# Fitting a minibinder to a Sigma-70-like protein

How do you cover a greasy patch of protein while also satisfying the polar groups around it? That is the problem posed by our target, a Sigma-70-like protein from Dyadobacter. Its mostly helical site mixes phenylalanines, leucines and tyrosines with lysines and arginines, and we approach it with a minibinder of 91 residues.

The target sequence: MTFPNQQILDRVTEGDEVAFTQLRSYFHVAAFKFCAVLLKDETEAENVINSVFNKIWNERLDLQTEGNFQSYLFSSLKDQIFGEMRKYSDPAARKQYLDRIQSFRAS

The starting binder: SEEEEEEALVAAIMGEEGVEEFRKAFKILDEIAKLYFLASTSPPEERRRYMRQIREKIKELESLPPINPEKALKIMLAWLSLYAQIKKELQ

A model of the two together, with the target as the first chain:
Amino acid sequence: MTFPNQQILDRVTEGDEVAFTQLRSYFHVAAFKFCAVLLKDETEAENVINSVFNKIWNERLDLQTEGNFQSYLFSSLKDQIFGEMRKYSDPAARKQYLDRIQSFRAS
Amino acid sequence: SEEEEEEALVAAIMGEEGVEEFRKAFKILDEIAKLYFLASTSPPEERRRYMRQIREKIKELESLPPINPEKALKIMLAWLSLYAQIKKELQ
Repeated sequence: MTFPNQQILDRVTEGDEVAFTQLRSYFHVAAFKFCAVLLKDETEAENVINSVFNKIWNERLDLQTEGNFQSYLFSSLKDQIFGEMRKYSDPAARKQYLDRIQSFRAS
Repeated sequence: SEEEEEEALVAAIMGEEGVEEFRKAFKILDEIAKLYFLASTSPPEERRRYMRQIREKIKELESLPPINPEKALKIMLAWLSLYAQIKKELQ
């Protein structure tokens, strides 16, 4: 049985803030690592996580139709991160991003 | 959709000839990123299964022509960074 199970998701759908806190806490470390690796900025990573979980809470009725929460969370984080990355369409911003990636590789 | 916006951005930066090559590499990188996230949020038995799938996907990715970093889209650069981190963790 994979976490989260349907019972915790049903509780979140019904507005149970304790269930929502449990869900967020369970995924926080993995979500932060994923976002921070992609964004190279811990503050941006926290902002993405906050935005994604706020959206999940606001749209909690959609959880009743999702078959795999881990995949739904992944897609939500990915979509938010890609939104942040649109700012790199400018050549100067792209260069700055490449420099951050290159310094991350130097370890 | 957001996926259509991503492909339009790719076409604008790389040209339409690069869209197909990008699409193939990006799909594999996206699958690796998803498997990595699933592994990170799964119990040890499932984690090992996902890690094996990641290794298979890495072989598939490495069978494609190398991605030129200077021509890589910003989106692809993010996935390449995650891919490099995953390869370090598999050592």

Every structure here is predicted, and every effect on binding is judged from those models rather than measured. Each trial mutates the best design so far, which we call the template, and is compared with it.

## Trial 1: T41->Q

Predicted affinity after T41->Q stands far below that of the template. In binder helix 2, T41 rests against target F27 and Q70 and hydrogen-bonds to Q70. With glutamine, the binder cannot be placed reliably. Glutamine can also form hydrogen bonds, so its extra length may be the trouble. We keep the starting design.

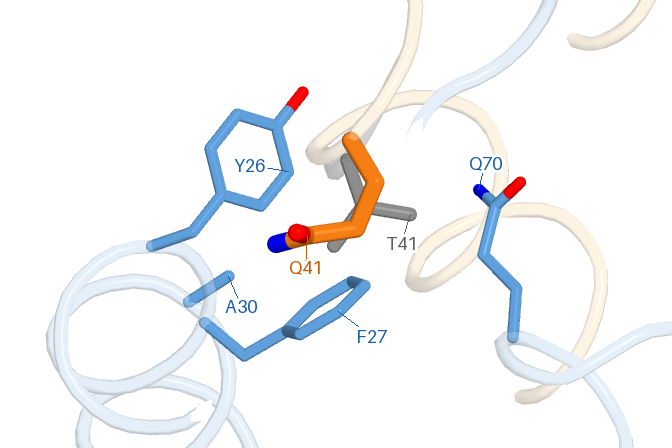
T41->Q laid onto the earlier pose, with the old side chain gray, the new one orange, and target Y26, F27, A30 and Q70 blue. Each close-up shows one of several predicted models, with close polar atoms joined by dashes; the discussion ignores those that don't recur across predictions.

## Trial 2: A33->F + F37->L + E46->D

Introducing A33->F + F37->L + E46->D sharply decreases predicted affinity. In the template, binder A33 touches target F74, binder F37 nestles among target F34, L73, F74 and L77, and binder E46 only grazes the target. The variant has no convincing pose. Crowding at 33 or lost packing at 37 could be responsible, and none of these mutations is kept.

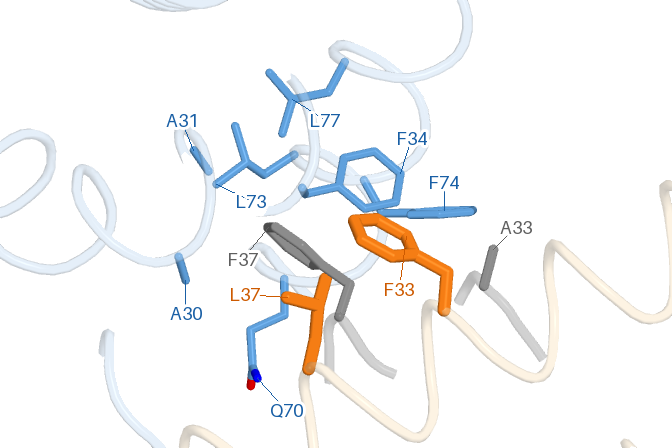
F37->L and A33->F overlaid on the earlier pose, near target F34, L73, F74 and L77.

## Trial 3: E6->Y + I13->E + K34->F

Modelling E6->Y + I13->E + K34->F suggests better binding, and all three enter the template. In binder helix 1, position 6 gives up its contact with target F82, while 13 has no lasting contact before or after. Binder F34 lies against target S71 and F74, as the lysine did. A ring plausibly suits that aromatic neighbour better, although this trial cannot assign the credit.

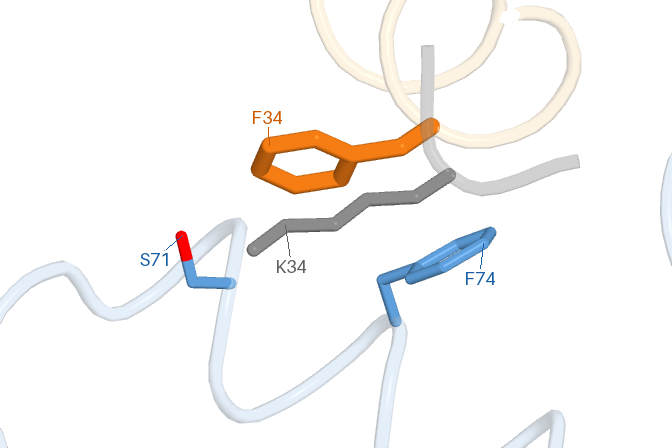
Binder K34->F beside target S71 and F74.

## Trial 4: Y6->E + F34->P + A78->Y

Computed affinity after Y6->E + F34->P + A78->Y falls far below the template's, so we discard the set. No reliable complex emerges. Binder position 6 simply reverts, but proline may distort helix 2 where it meets target F74, and tyrosine may be too large where binder A78 faces target M85.

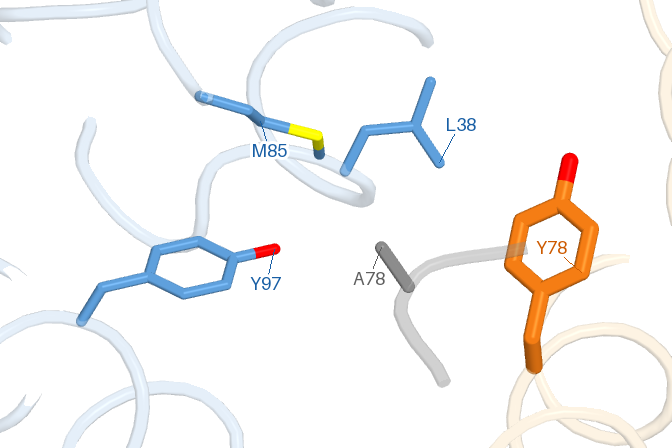
A78->Y superimposed on the earlier pose, with target L38, M85 and Y97.

## Trial 5: T41->L

Introducing T41->L decreases predicted affinity, and threonine stays. Leucine packs against target F27, A30 and Q70, but the hydrogen bonds from position 41 to target Y26 and Q70 disappear, as does the one from binder S42 to Q70. Added nonpolar contact apparently does not repay the loss of this polar network.

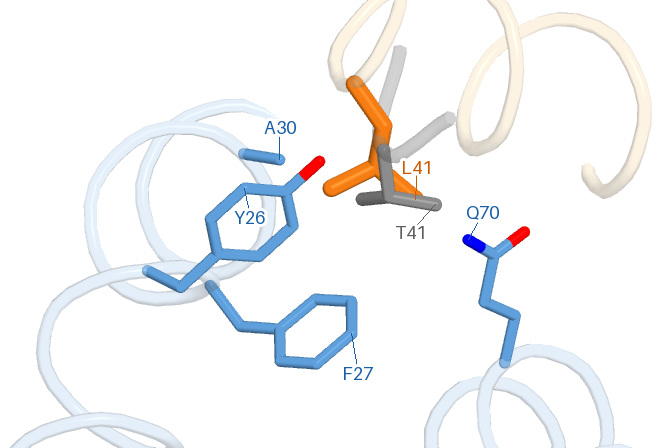
T41->L among target Y26, F27, A30 and Q70.

## Trial 6: F34->L + E89->D

Evaluating F34->L + E89->D predicts essentially unchanged binding, so the template stands. Binder L34 keeps the contact with target F74 while losing S71, and binder D89 preserves the salt bridge to target K33. Both positions seem to tolerate a smaller side chain of similar chemistry.

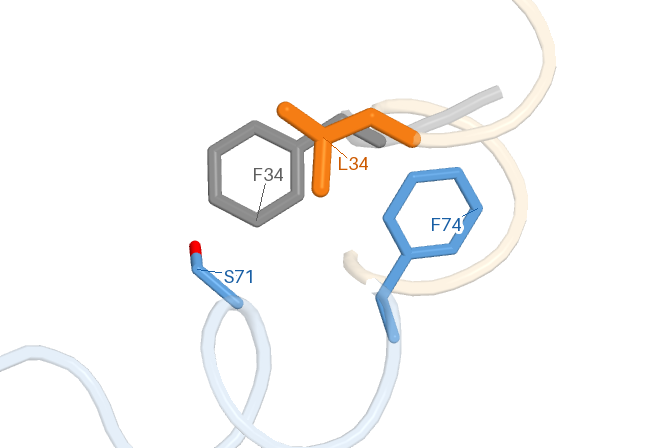
Binder F34->L next to target S71 and F74.

## Trial 7: D30->F + W79->F + S81->N

Expected affinity after D30->F + W79->F + S81->N lies far below the template's, and the set is dropped. Beforehand, binder D30 pairs with target K78, binder W79 spans target F34, L38, K78 and F82, and binder S81 touches target F104. Afterwards, the placement is uncertain. Removing a salt bridge while shrinking a broad ring could explain this.

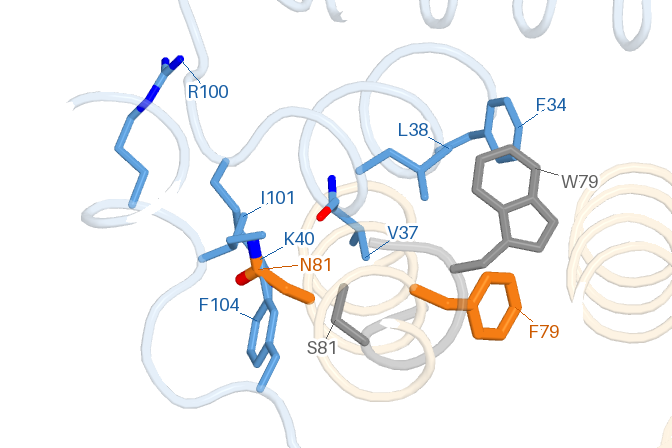
S81->N and W79->F laid onto the earlier pose, near target F34, V37, L38, K40 and F104.

## Trial 8: F37->L

Introducing F37->L alone greatly decreases predicted affinity, so phenylalanine stays. Binder F37 contacts target Q70, L73, F74 and L77, whereas the leucine variant finds no dependable pose. Here the mutation is isolated. Being hydrophobic is apparently insufficient, and the pocket probably needs the ring's size and flat shape.

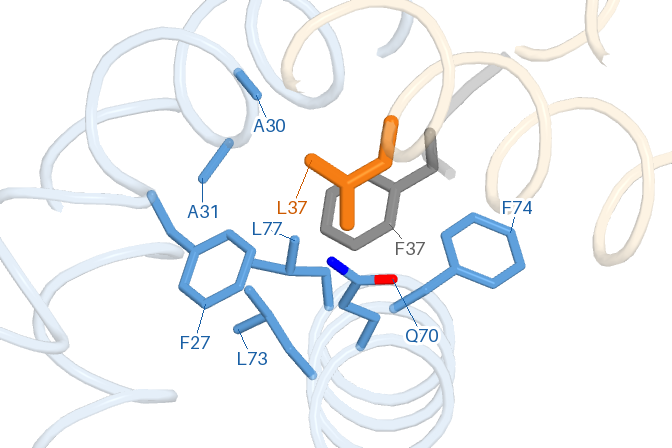
F37->L with target F27, Q70, L73, F74 and L77.

## Trial 9: E5->M + F34->Y + F37->S

Modelling E5->M + F34->Y + F37->S suggests much poorer binding, and we keep the template. Binder E5 only brushes target R86, while binder F34 and F37 both lean on target F74. The variant gives no trustworthy contacts to compare, but a small polar serine in the greasy pocket at 37 is the natural suspect.

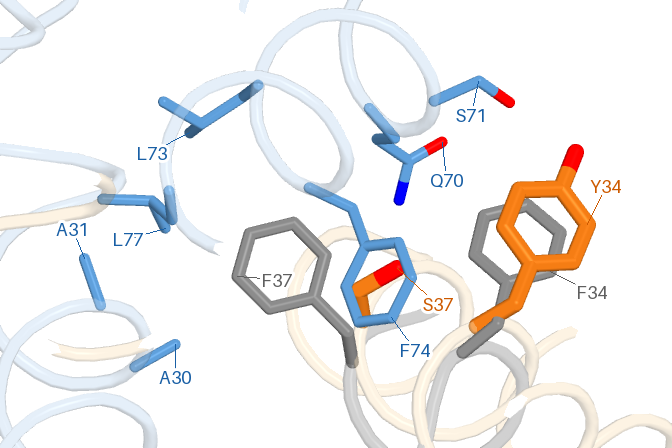
F37->S and F34->Y overlaid on the earlier pose, with target S71, L73, F74 and L77.

## Trial 10: K74->P

Predicted affinity after K74->P stands far above the template's, and we carry it forward. At the start of binder helix 4, lysine touches target Y88 and Y97 but puts its positive charge near target R94. Proline packs against target M85 and Y88, while binder L77 gains target L98 and binder W79 gains target F74. Relief of repulsion probably helps, as may proline's rigidity in a helix's first turn.

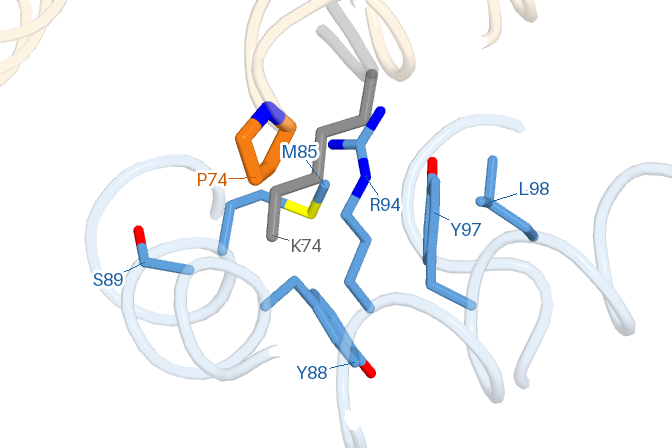
K74->P among target M85, Y88, R94 and Y97.

## Trial 11: E2->V + P69->W + W79->V

Introducing E2->V + P69->W + W79->V strongly decreases computed affinity, and none is retained. Binder position 2 loses its salt bridge to target R86, and W69 finds no steady partner. Where binder W79 covers target F34, L38, F74, K78 and F82, valine scarcely reaches L38. That lost packing looks the likeliest cause.

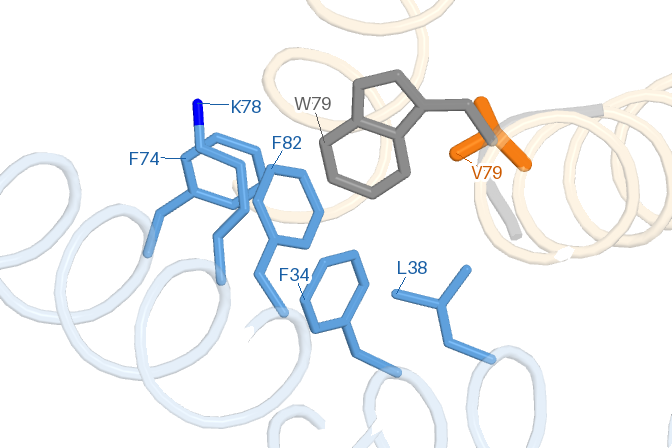
W79->V facing target F34, L38, F74, K78 and F82.

## Trial 12: E2->V + D30->N

Modelling E2->V + D30->N suggests about the same binding, leaving the template in place. Binder V2 still touches target F82 but cannot pair with R86, and binder N30 replaces the salt bridge to target K78 with a hydrogen bond. Neither charge seems essential, although a new bridge from binder E13 to target R94 may compensate.

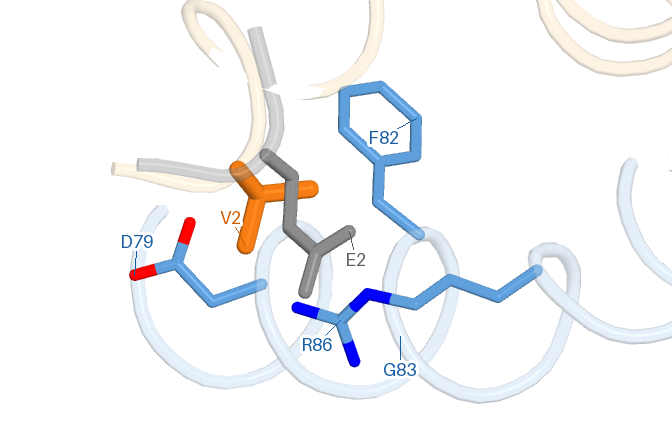
E2->V near target D79, F82, G83 and R86.

## Trial 13: S81->A

Predicted affinity after S81->A is roughly level with the template's, so serine remains. Binder position 81 trades a hydrogen bond to target K40 for packing against target Y97 and I101. Either small side chain appears acceptable here.

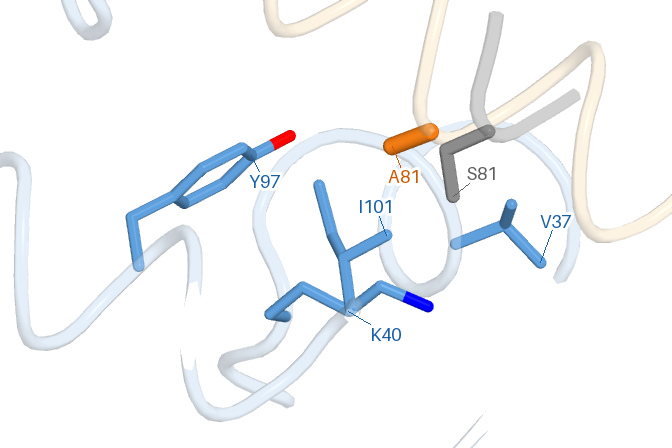
S81->A with target V37, K40, Y97 and I101.

## Trial 14: S42->D + L73->N + S81->N

Introducing S42->D + L73->N + S81->N lowers expected affinity, and the template holds. Binder positions 42 and 41 both lose their hydrogen bonds to target Q70, and 73 loses a faint contact with target R94. Binder N81 bonds to the backbone of target V37 in place of K40. Disruption around Q70 would echo T41->L, though the effects are not separated here.

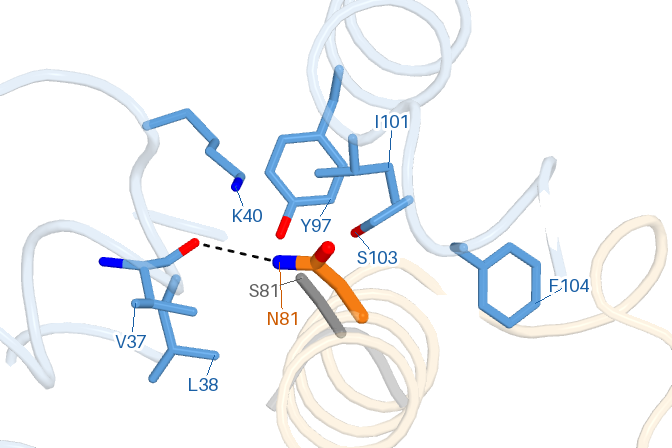
S81->N beside target V37, K40, Y97 and I101.

## Trial 15: P43->I + P74->Y + I75->V

Evaluating P43->I + P74->Y + I75->V predicts poorer binding, so we set it aside. Binder Y74 reaches target R86 and S89 as well as M85 and Y88. However, binder position 43 lets go of target F3, V75 hardly meets target F82, and S42 loses its bond to target Q70. Those losses may outweigh the wider contact.

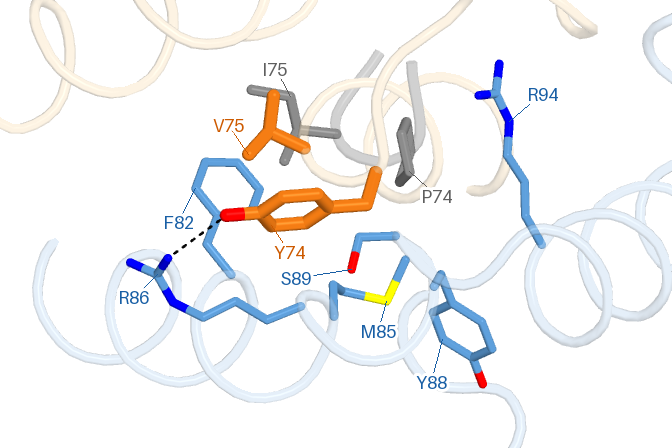
P74->Y and I75->V against target F82, M85, R86, Y88 and S89.

## Trial 16: E5->Q + F34->Q + F37->N

Computed affinity after E5->Q + F34->Q + F37->N sits far below the template's, and the set is rejected. Amides replace binder E5, which pairs with target R86, and both binder rings lying on target F74. No credible pose remains, plausibly because polar groups are costly to bury on this nonpolar surface.

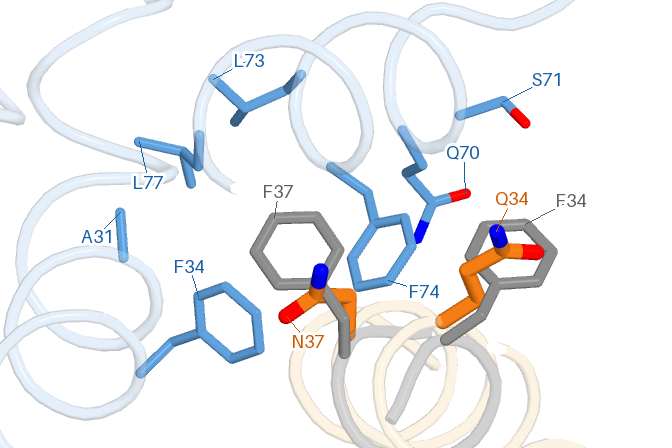
F37->N and F34->Q superimposed on the earlier pose, near target S71, L73, F74 and L77.

## Trial 17: E3->S + F37->M

Introducing E3->S + F37->M steeply decreases predicted affinity, and neither is kept. Binder position 3 loses only a glancing contact with target K78. Binder M37 retains target Q70 and F74 but misses target F34, L73 and L77, suggesting that a flexible chain cannot fill the pocket as the ring does.

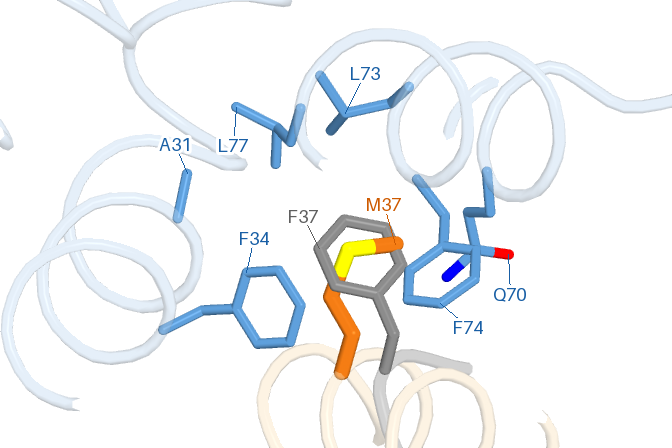
F37->M among target F34, Q70, L73, F74 and L77.

## Trial 18: L73->V + I75->P

Modelling L73->V + I75->P suggests better binding, and both are adopted. Binder position 73 loses its slight touch on target R94, and P75 meets target F82 as isoleucine did, so the direct contacts explain little. Nearby, binder P69 and E70 gain target L98, and P74 gains target R86. The pair may reshape the entry into helix 4.

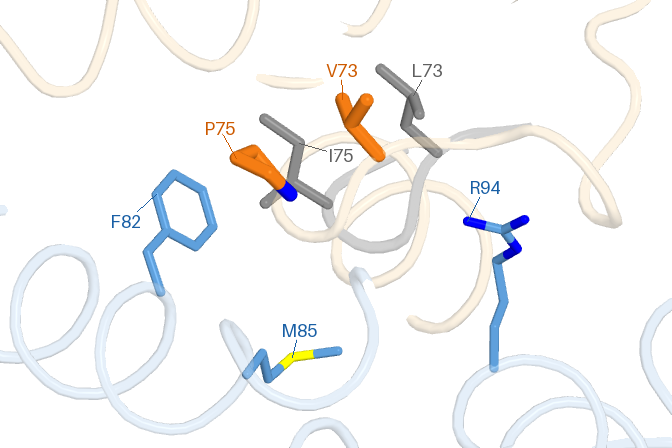
I75->P and L73->V with target F82, M85 and R94.

## E6->Y + I13->E + K34->F + L73->V + K74->P + I75->P

These mutations together give the best design of the run, which has a confidently modelled interface and is predicted to bind far better than the start.

Its sequence: SEEEEYEALVAAEMGEEGVEEFRKAFKILDEIAFLYFLASTSPPEERRRYMRQIREKIKELESLPPINPEKAVPPMLAWLSLYAQIKKELQ

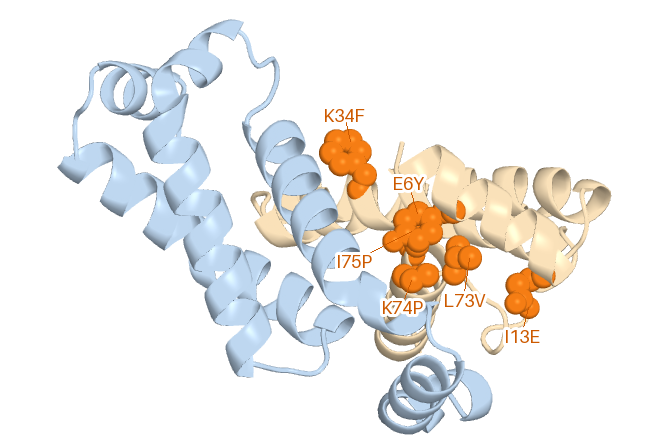
The final complex, with the target pale blue, the binder pale orange, and side chains that differ from the start as orange spheres.

## What this target wants

So what do the predictions favor? First, aromatic anchors: binder F37 in the pocket of target F34, L73, F74 and L77, and binder W79 across target F34, L38, F74, K78 and F82. Every variant replacing either fares far worse, though only F37 is tested alone. Beside them, phenylalanine or leucine suits binder position 34.

Second, they favor small hydroxyl side chains at binder 41 and 42, hydrogen-bonded to target Q70. Third, they favor proline at binder 74, against target M85, and another at 75, tested together with V73. There is more latitude elsewhere in the binder, with aspartate or asparagine at 30, serine or alanine at 81, and either acid at 89.

The predictions argue against shrinking the anchors, lengthening the side chain at 41, or placing a positive charge near target R94, and, less certainly, against proline within helix 2 or bulk at binder position 78.